# Designing a minibinder against a *Klebsiella* type III secretion protein

The target is a type III secretion system protein from *Klebsiella*, and the sequence below may be one domain of it. Bacteria use these systems to inject proteins into host cells.

Target sequence: MNTLQVPVINNSAAAPESSTVVNYFQDNSLLISKLSQSLKSNYLQDVDKRDVFDKDSEAYQVYGALTKLEQMASMNDVYRKENNIAGLQEINKLLKTIPSLA

The binder is a 67-residue minibinder.

Starting design: QSAAERRRELIREAKDLYREYIRLVGEEDEPEPDVDVVPWDSLSDDQLELLSNILKFMIREAYAAQQ

No structure or binding effect described here was measured; all of them were computed.

In its predicted pose, the starting design lies against target residues running roughly from Lys49 to Glu70. Most of the contact comes from the binder's second helix. There Leu51 rests on the target's Phe53, Ile54 reaches Val52, Tyr60, Tyr63 and Gly64, and Met58 covers Lys49, Val52 and Tyr63. Near the far end, the binder's Arg60 forms a salt bridge with the target's Glu70. Tyr18 on the first helix and Val38 in the connecting loop also touch Phe53, while Leu43, in the same loop, sits on Lys55.

Each variant below was built from the best design so far, the incumbent. At first, that is the starting design.

## 1. Val38→Phe with Ile54→Gln

The first variant made two changes. Val38, in the loop, had packed on the target's Phe53. Ile54, on helix 2, had touched Val52, Tyr60, Tyr63 and Gly64.

The interaction was predicted to lose strength against the incumbent, which stayed in place. The model gave no trustworthy pose, so the new contacts are unknown. Gln54 put a longer polar side chain where a nonpolar one had been, which may have hurt, but the two changes cannot be separated.

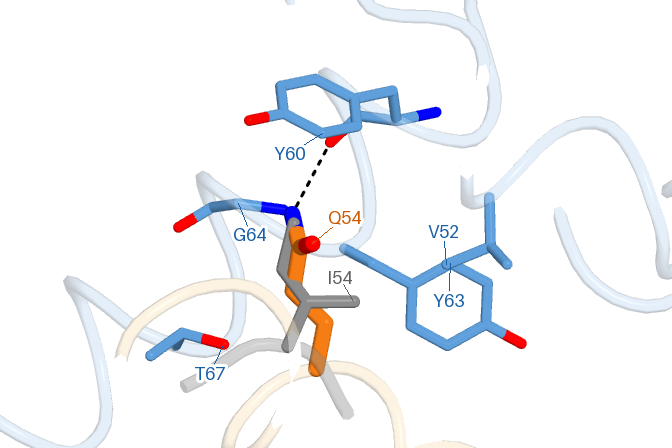
Close-up of Ile54→Gln, with the old side chain in gray, the new one in orange and the target's Val52, Tyr60, Tyr63, Gly64 and Thr67 in blue. These views use one predicted model apiece and draw its polar contacts as dashes; the description keeps to bonds found in a majority of the models.

## 2. Leu50→Gln with Met58→Phe

Both changes were on helix 2. Leu50 had packed on the target's Tyr60, Gly64 and Lys68, and Met58 on Lys49, Val52 and Tyr63.

The predicted effect on binding was a large improvement, and this variant became the incumbent. Gln50 kept Tyr60 and Gly64 but let go of Lys68, while Phe58 held all three of the old contacts. Elsewhere, the binder's Gln47 now also packed on Tyr60, and its Glu61 formed a salt bridge with Lys49. An aromatic ring at 58 plausibly suits a site that includes Tyr63, though the gain belongs to the pair.

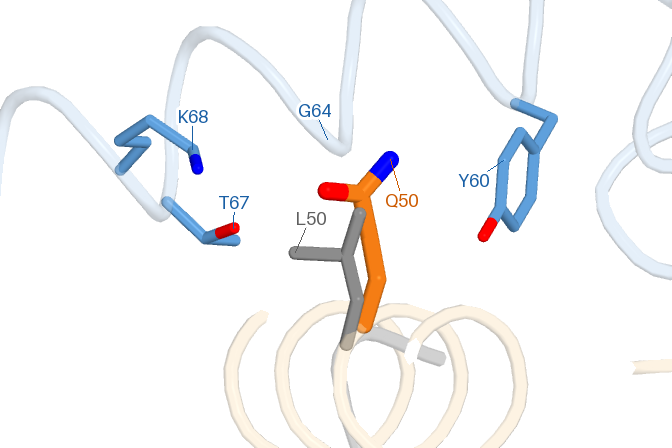
Close-up of Leu50→Gln beside the target's Tyr60, Gly64, Thr67 and Lys68.

## 3. Leu43→Phe

This single change was in the loop, where Leu43 had packed on the target's Lys55.

With Phe at 43, the predicted result was an improvement in binding, and the variant became the incumbent. Phe43 still covered Lys55 and now reached Phe53 and Tyr60 as well. Gln50 gained a hydrogen bond to Lys68, while the binder's Phe57 lost its contact with Thr67. The likely reason for the gain is the larger aromatic surface, placed among aromatic neighbors.

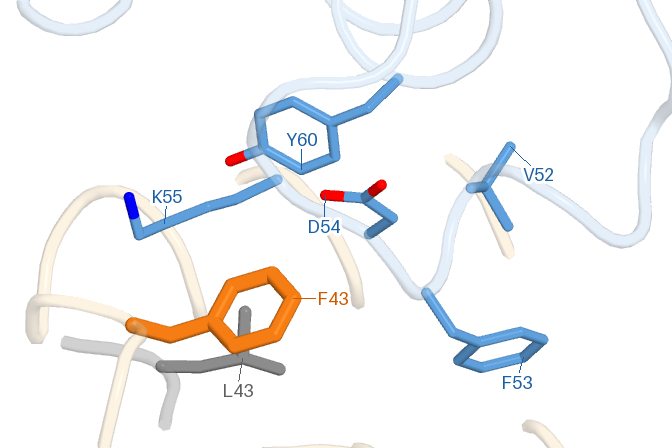
Close-up of Leu43→Phe with the target's Val52, Phe53, Asp54, Lys55 and Tyr60.

## 4. Gln47→Phe with Glu61→Asn

Gln47, on helix 2, had packed on the target's Lys55 and Tyr60, and its backbone made a hydrogen bond to Tyr60. Glu61, further along the helix, had held Lys49 in a salt bridge.

The binder's predicted grip was greatly loosened, and the incumbent stayed. No reliable pose came back to show where the new side chains went. Asn61 carries no charge and so could not keep the salt bridge, but how much of the loss came from either position is open.

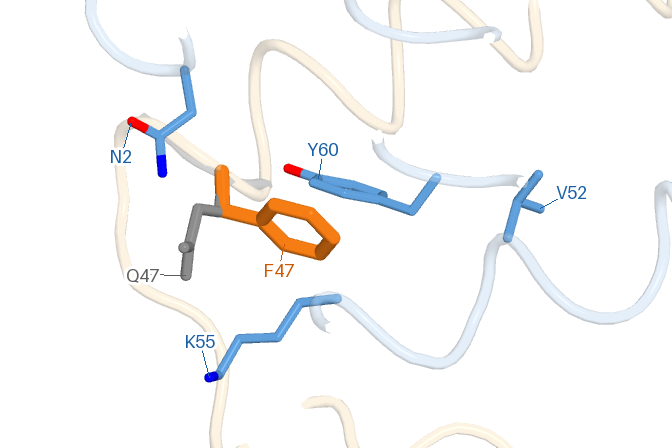
Close-up of Gln47→Phe, laid onto the earlier design's pose, with the target's Asn2, Val52, Lys55 and Tyr60.

## 5. Gln50→Tyr with Ile54→Val

Gln50 had packed on the target's Tyr60 and Gly64 and hydrogen-bonded to Lys68. Ile54, one turn along, had touched Val52, Tyr60, Tyr63 and Gly64.

Binding was predicted to deteriorate badly, so the incumbent stayed. Tyr50 kept its packing and made hydrogen bonds to the backbone of Tyr60 and Gly64. Val54 touched only Tyr63 and Thr67. Phe43 and Gln47 both lost Tyr60, although Trp40 picked up Phe53 and the backbone of Ser42 bonded to Lys55. New hydrogen bonds evidently did not guarantee a better prediction, and the contacts do not say which change did the harm.

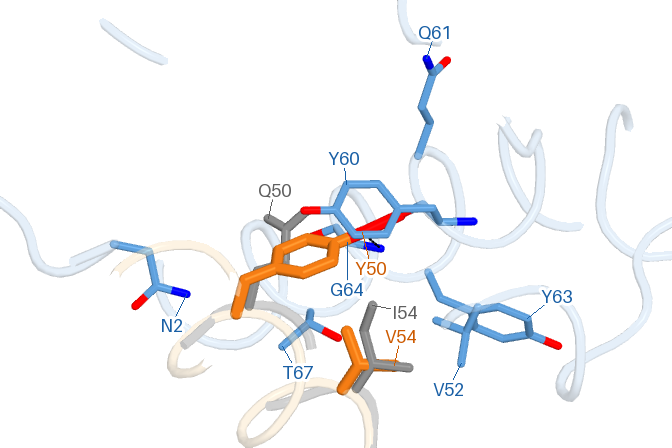
Close-up of Ile54→Val and Gln50→Tyr with the target's Asn2, Val52, Tyr60, Gln61, Tyr63, Gly64 and Thr67.

## 6. Asp46→Asn with Leu51→Ile

Asp46, at the start of helix 2, had no lasting contact with the target. Leu51 had packed on Val52 and Phe53.

The interaction was predicted to keep the incumbent's strength, and the incumbent stayed. Asn46 also found no steady partner. Ile51 kept Phe53 but exchanged Val52 for Tyr60. Around it, Phe43 and Gln47 lost Tyr60, while Trp40 gained Phe53 and Phe57 gained Thr67. Ile is as nonpolar as Leu and about the same size, which may be why so little changed overall.

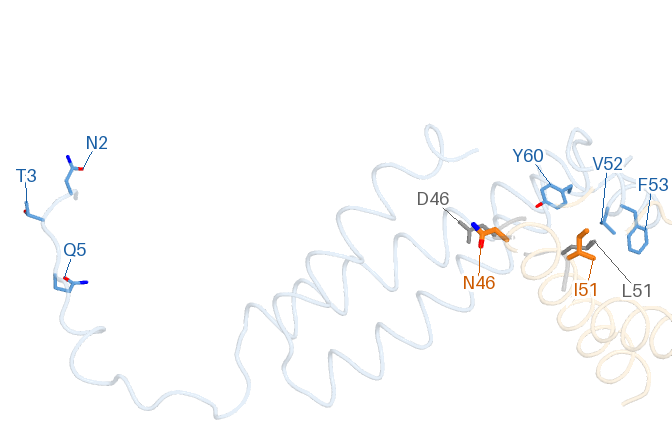
Close-up of Leu51→Ile and Asp46→Asn with the target's Asn2, Thr3, Gln5, Val52, Phe53 and Tyr60.

## 7. Gln50→Asn with Ile54→Arg

The same two helix 2 positions as in the fifth variant changed again. Gln50 had its packing on Tyr60 and Gly64 and its hydrogen bond to Lys68, and Ile54 its four contacts around Val52 and Tyr63.

The predicted effect was a large reduction in binding, and the incumbent stayed. The pose was too uncertain to read. Arg54 would bring a long, charged side chain to a largely nonpolar contact, a likely problem, though Asn50 may share the blame.

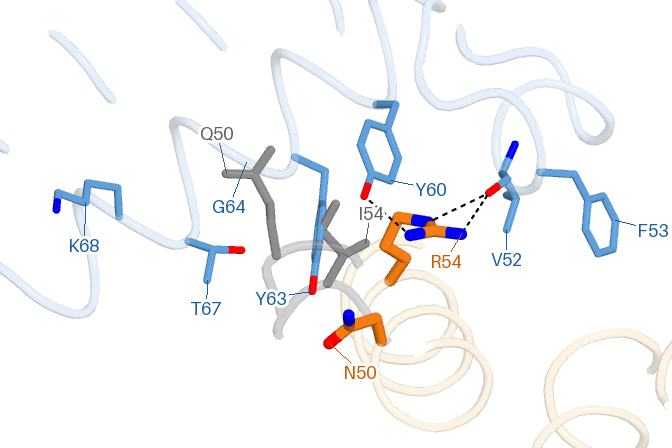
Close-up of Ile54→Arg and Gln50→Asn with the target's Val52, Phe53, Tyr60, Tyr63, Gly64, Thr67 and Lys68.

## 8. Gln47→Arg with Glu61→Lys

Gln47 had covered the target's Lys55 and Tyr60, with a backbone hydrogen bond to Tyr60. Glu61 had paired with Lys49.

The predicted result was a severe loss of binding, and the incumbent stayed. Again there was no dependable pose. Both new side chains are positively charged, and the residues they replaced had been in contact with lysines, so repulsion between like charges is a reasonable inference.

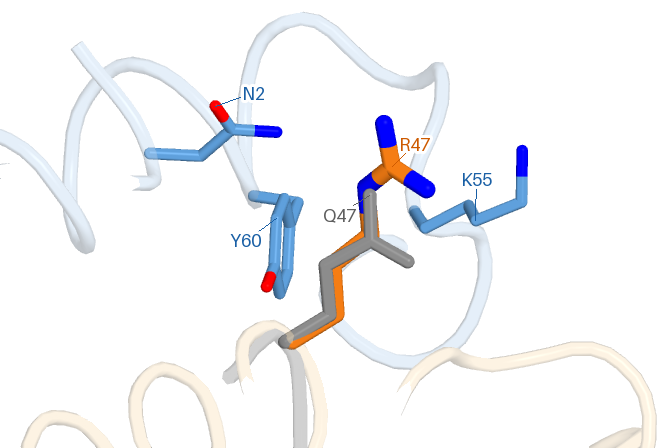
Close-up of Gln47→Arg, laid onto the earlier design's pose, with the target's Asn2, Lys55 and Tyr60.

## 9. Phe43→Asp

This variant changed only the loop's Phe43, which had packed on the target's Phe53, Lys55 and Tyr60.

The predicted grip was much looser, and the incumbent stayed. The new contacts could not be placed with confidence. Asp might have been attracted to Lys55, but it is small and charged and cannot replace an aromatic ring against Phe53 and Tyr60, which probably mattered more.

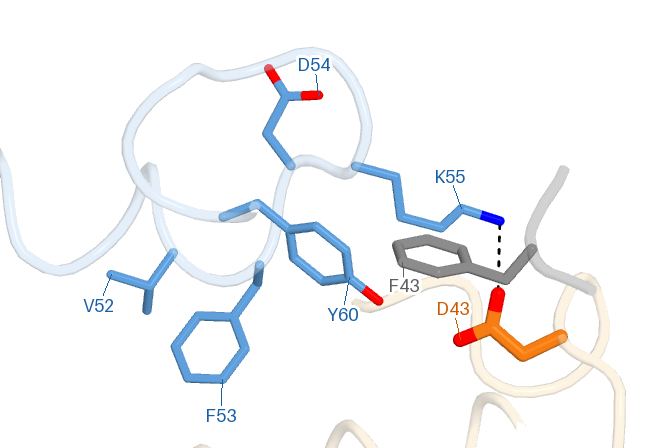
Close-up of Phe43→Asp with the target's Val52, Phe53, Asp54, Lys55 and Tyr60.

## 10. Glu61→Asp

Here Glu61 changed alone. It had formed the salt bridge with the target's Lys49.

Binding was predicted to persist essentially unchanged, and the incumbent stayed. Asp61 kept the negative charge but made no steady contact, perhaps because its side chain is shorter. The salt bridge therefore seems to contribute little by itself.

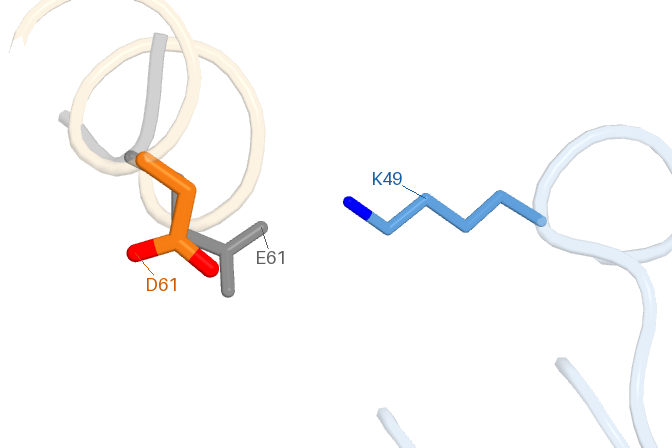
Close-up of Glu61→Asp with the target's Lys49.

## 11. Phe57→Tyr

Phe57, on helix 2, had packed on the target's Tyr63.

The interaction was predicted to hold the incumbent's strength, and the incumbent stayed. Tyr57 kept Tyr63 and added Thr67, while Gln50 lost its hydrogen bond to Lys68. Tyr preserves the aromatic ring, which probably explains why the swap was tolerated.

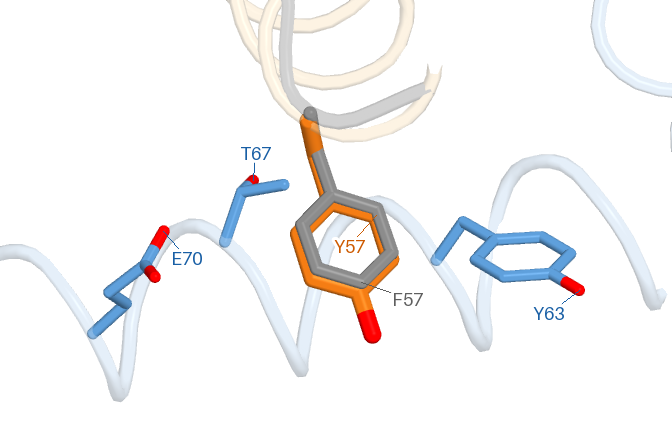
Close-up of Phe57→Tyr with the target's Tyr63, Thr67 and Glu70.

## 12. Val38→Ile with Ile54→Thr

Val38 had packed on the target's Phe53, and Ile54 on Val52, Tyr60, Tyr63 and Gly64.

The predicted effect on binding was essentially nothing, and the incumbent stayed. Ile38 kept Phe53, but Thr54 held only Tyr63. Elsewhere, the binder's Glu30 formed a salt bridge with the target's Arg50, Trp40 reached Phe53, and Gln50 hydrogen-bonded to the backbone of Tyr60. These gains may have offset what Thr54 gave up.

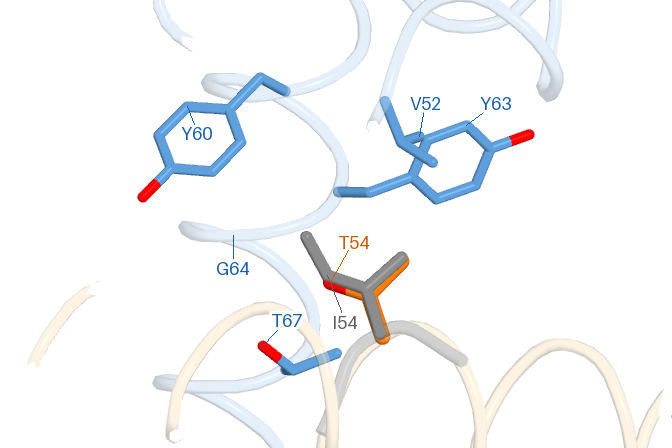
Close-up of Ile54→Thr with the target's Val52, Tyr60, Tyr63, Gly64 and Thr67.

## 13. Ile22→Lys with Gln50→Arg

Ile22, on helix 1, had no steady contact with the target. Gln50 had packed on Tyr60 and Gly64 and hydrogen-bonded to Lys68.

The predicted result was an improvement in binding, and this variant became the incumbent. Lys22 still had no steady partner. Arg50 kept Tyr60 and Gly64 without the bond to Lys68, and Phe57 regained Thr67. These contacts do not clearly explain the gain, nor do they show which change produced it.

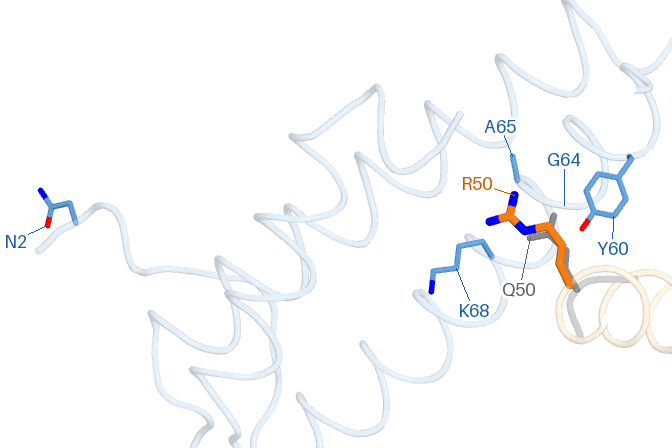
Close-up of Gln50→Arg with the target's Asn2, Tyr60, Gly64, Ala65 and Lys68.

## 14. Pro39→Trp

Pro39, in the loop, had only grazed the target's Phe53.

The predicted grip was greatly loosened, and the incumbent stayed. Trp39 made no more of Phe53 than Pro39 had, and the whole pose shifted. Val38 lost Phe53, and Phe43 lost both Phe53 and Tyr60. The much bulkier side chain probably disturbed its neighbors without earning a contact of its own.

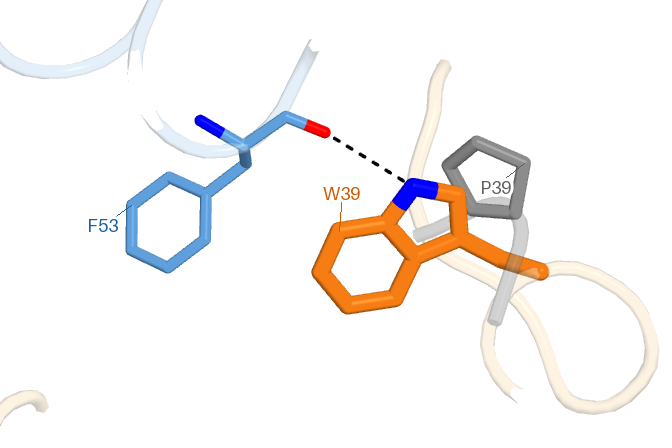
Close-up of Pro39→Trp with the target's Phe53.

## 15. Leu55→Tyr

Leu55, on helix 2, had packed on the target's Phe53.

Binding was predicted to deteriorate sharply, and the incumbent stayed. The pose was not reliable enough to show what Tyr55 touched. Its extra bulk and polar hydroxyl may fit poorly where Leu had sat.

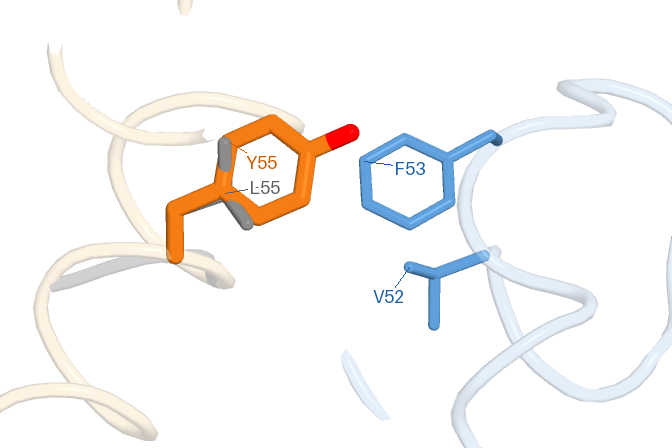
Close-up of Leu55→Tyr, laid onto the earlier design's pose, with the target's Val52 and Phe53.

## 16. Leu51→Gln

Leu51 had packed on the target's Val52 and Phe53.

The interaction was predicted to lose a great deal of strength, and the incumbent stayed. No clear pose emerged. Gln is close to Leu in size but polar, so the loss of a nonpolar contact is the likely cause.

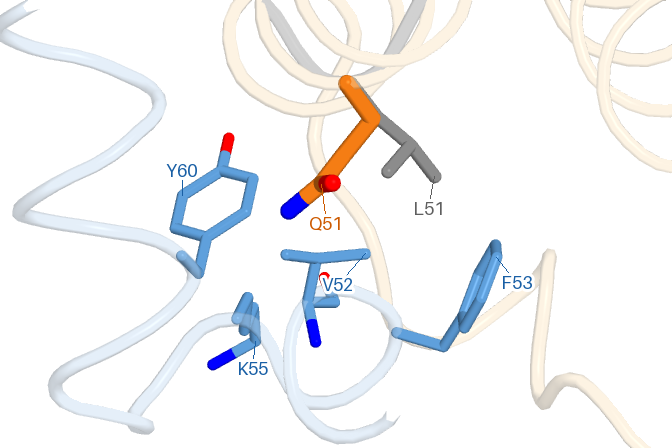
Close-up of Leu51→Gln, laid onto the earlier design's pose, with the target's Val52, Phe53, Lys55 and Tyr60.

## The final design

The best design overall was the thirteenth variant. It carries Ile22→Lys, Leu43→Phe, Leu50→Arg and Met58→Phe relative to the start, and is predicted to bind far better.

Final design: QSAAERRRELIREAKDLYREYKRLVGEEDEPEPDVDVVPWDSFSDDQLERLSNILKFFIREAYAAQQ

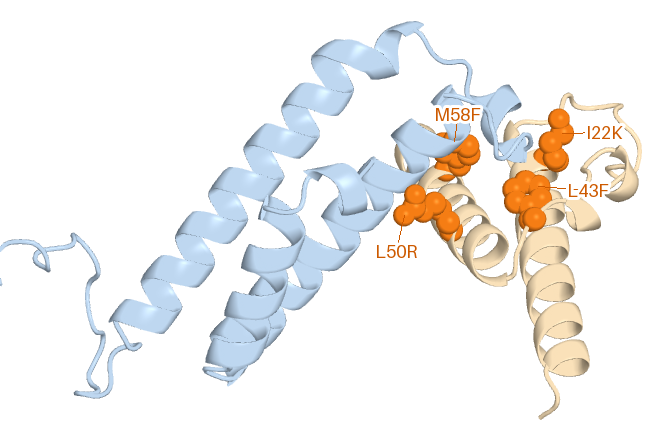
The whole final complex, with the target in pale blue, the binder in pale orange and the side chains that differ from the start as orange spheres.

## What this target wants from a binder

The predictions favor a nonpolar, partly aromatic surface centered on the target's Phe53, Tyr60 and Tyr63. The clearest evidence comes from changes made alone. Position 43 wants a large aromatic: Phe beat Leu, and Asp was far worse. Position 51 wants a nonpolar side chain, since Gln failed, while Ile was tolerated alongside a change at 46. Position 55 favors Leu over Tyr, and position 57 accepts either Phe or Tyr.

Other lessons are less certain because changes came together. Phe at 58 arrived with a large gain shared with Gln50. Position 50 did well with Gln and then Arg, and poorly in the variants carrying Tyr or Asn. At 54, Ile is the safest choice: variants with Gln, Arg or Val lost ground, though Thr held even beside Ile38. Gln is the best supported choice at 47, where Phe and Arg each appeared in much weaker variants.

Things to avoid are extra bulk at 39, polar replacements at 51, and positive charge near Lys49 and Lys55. The salt bridge from Glu61 to Lys49 looks optional, as Asp61 lost it at no predicted cost.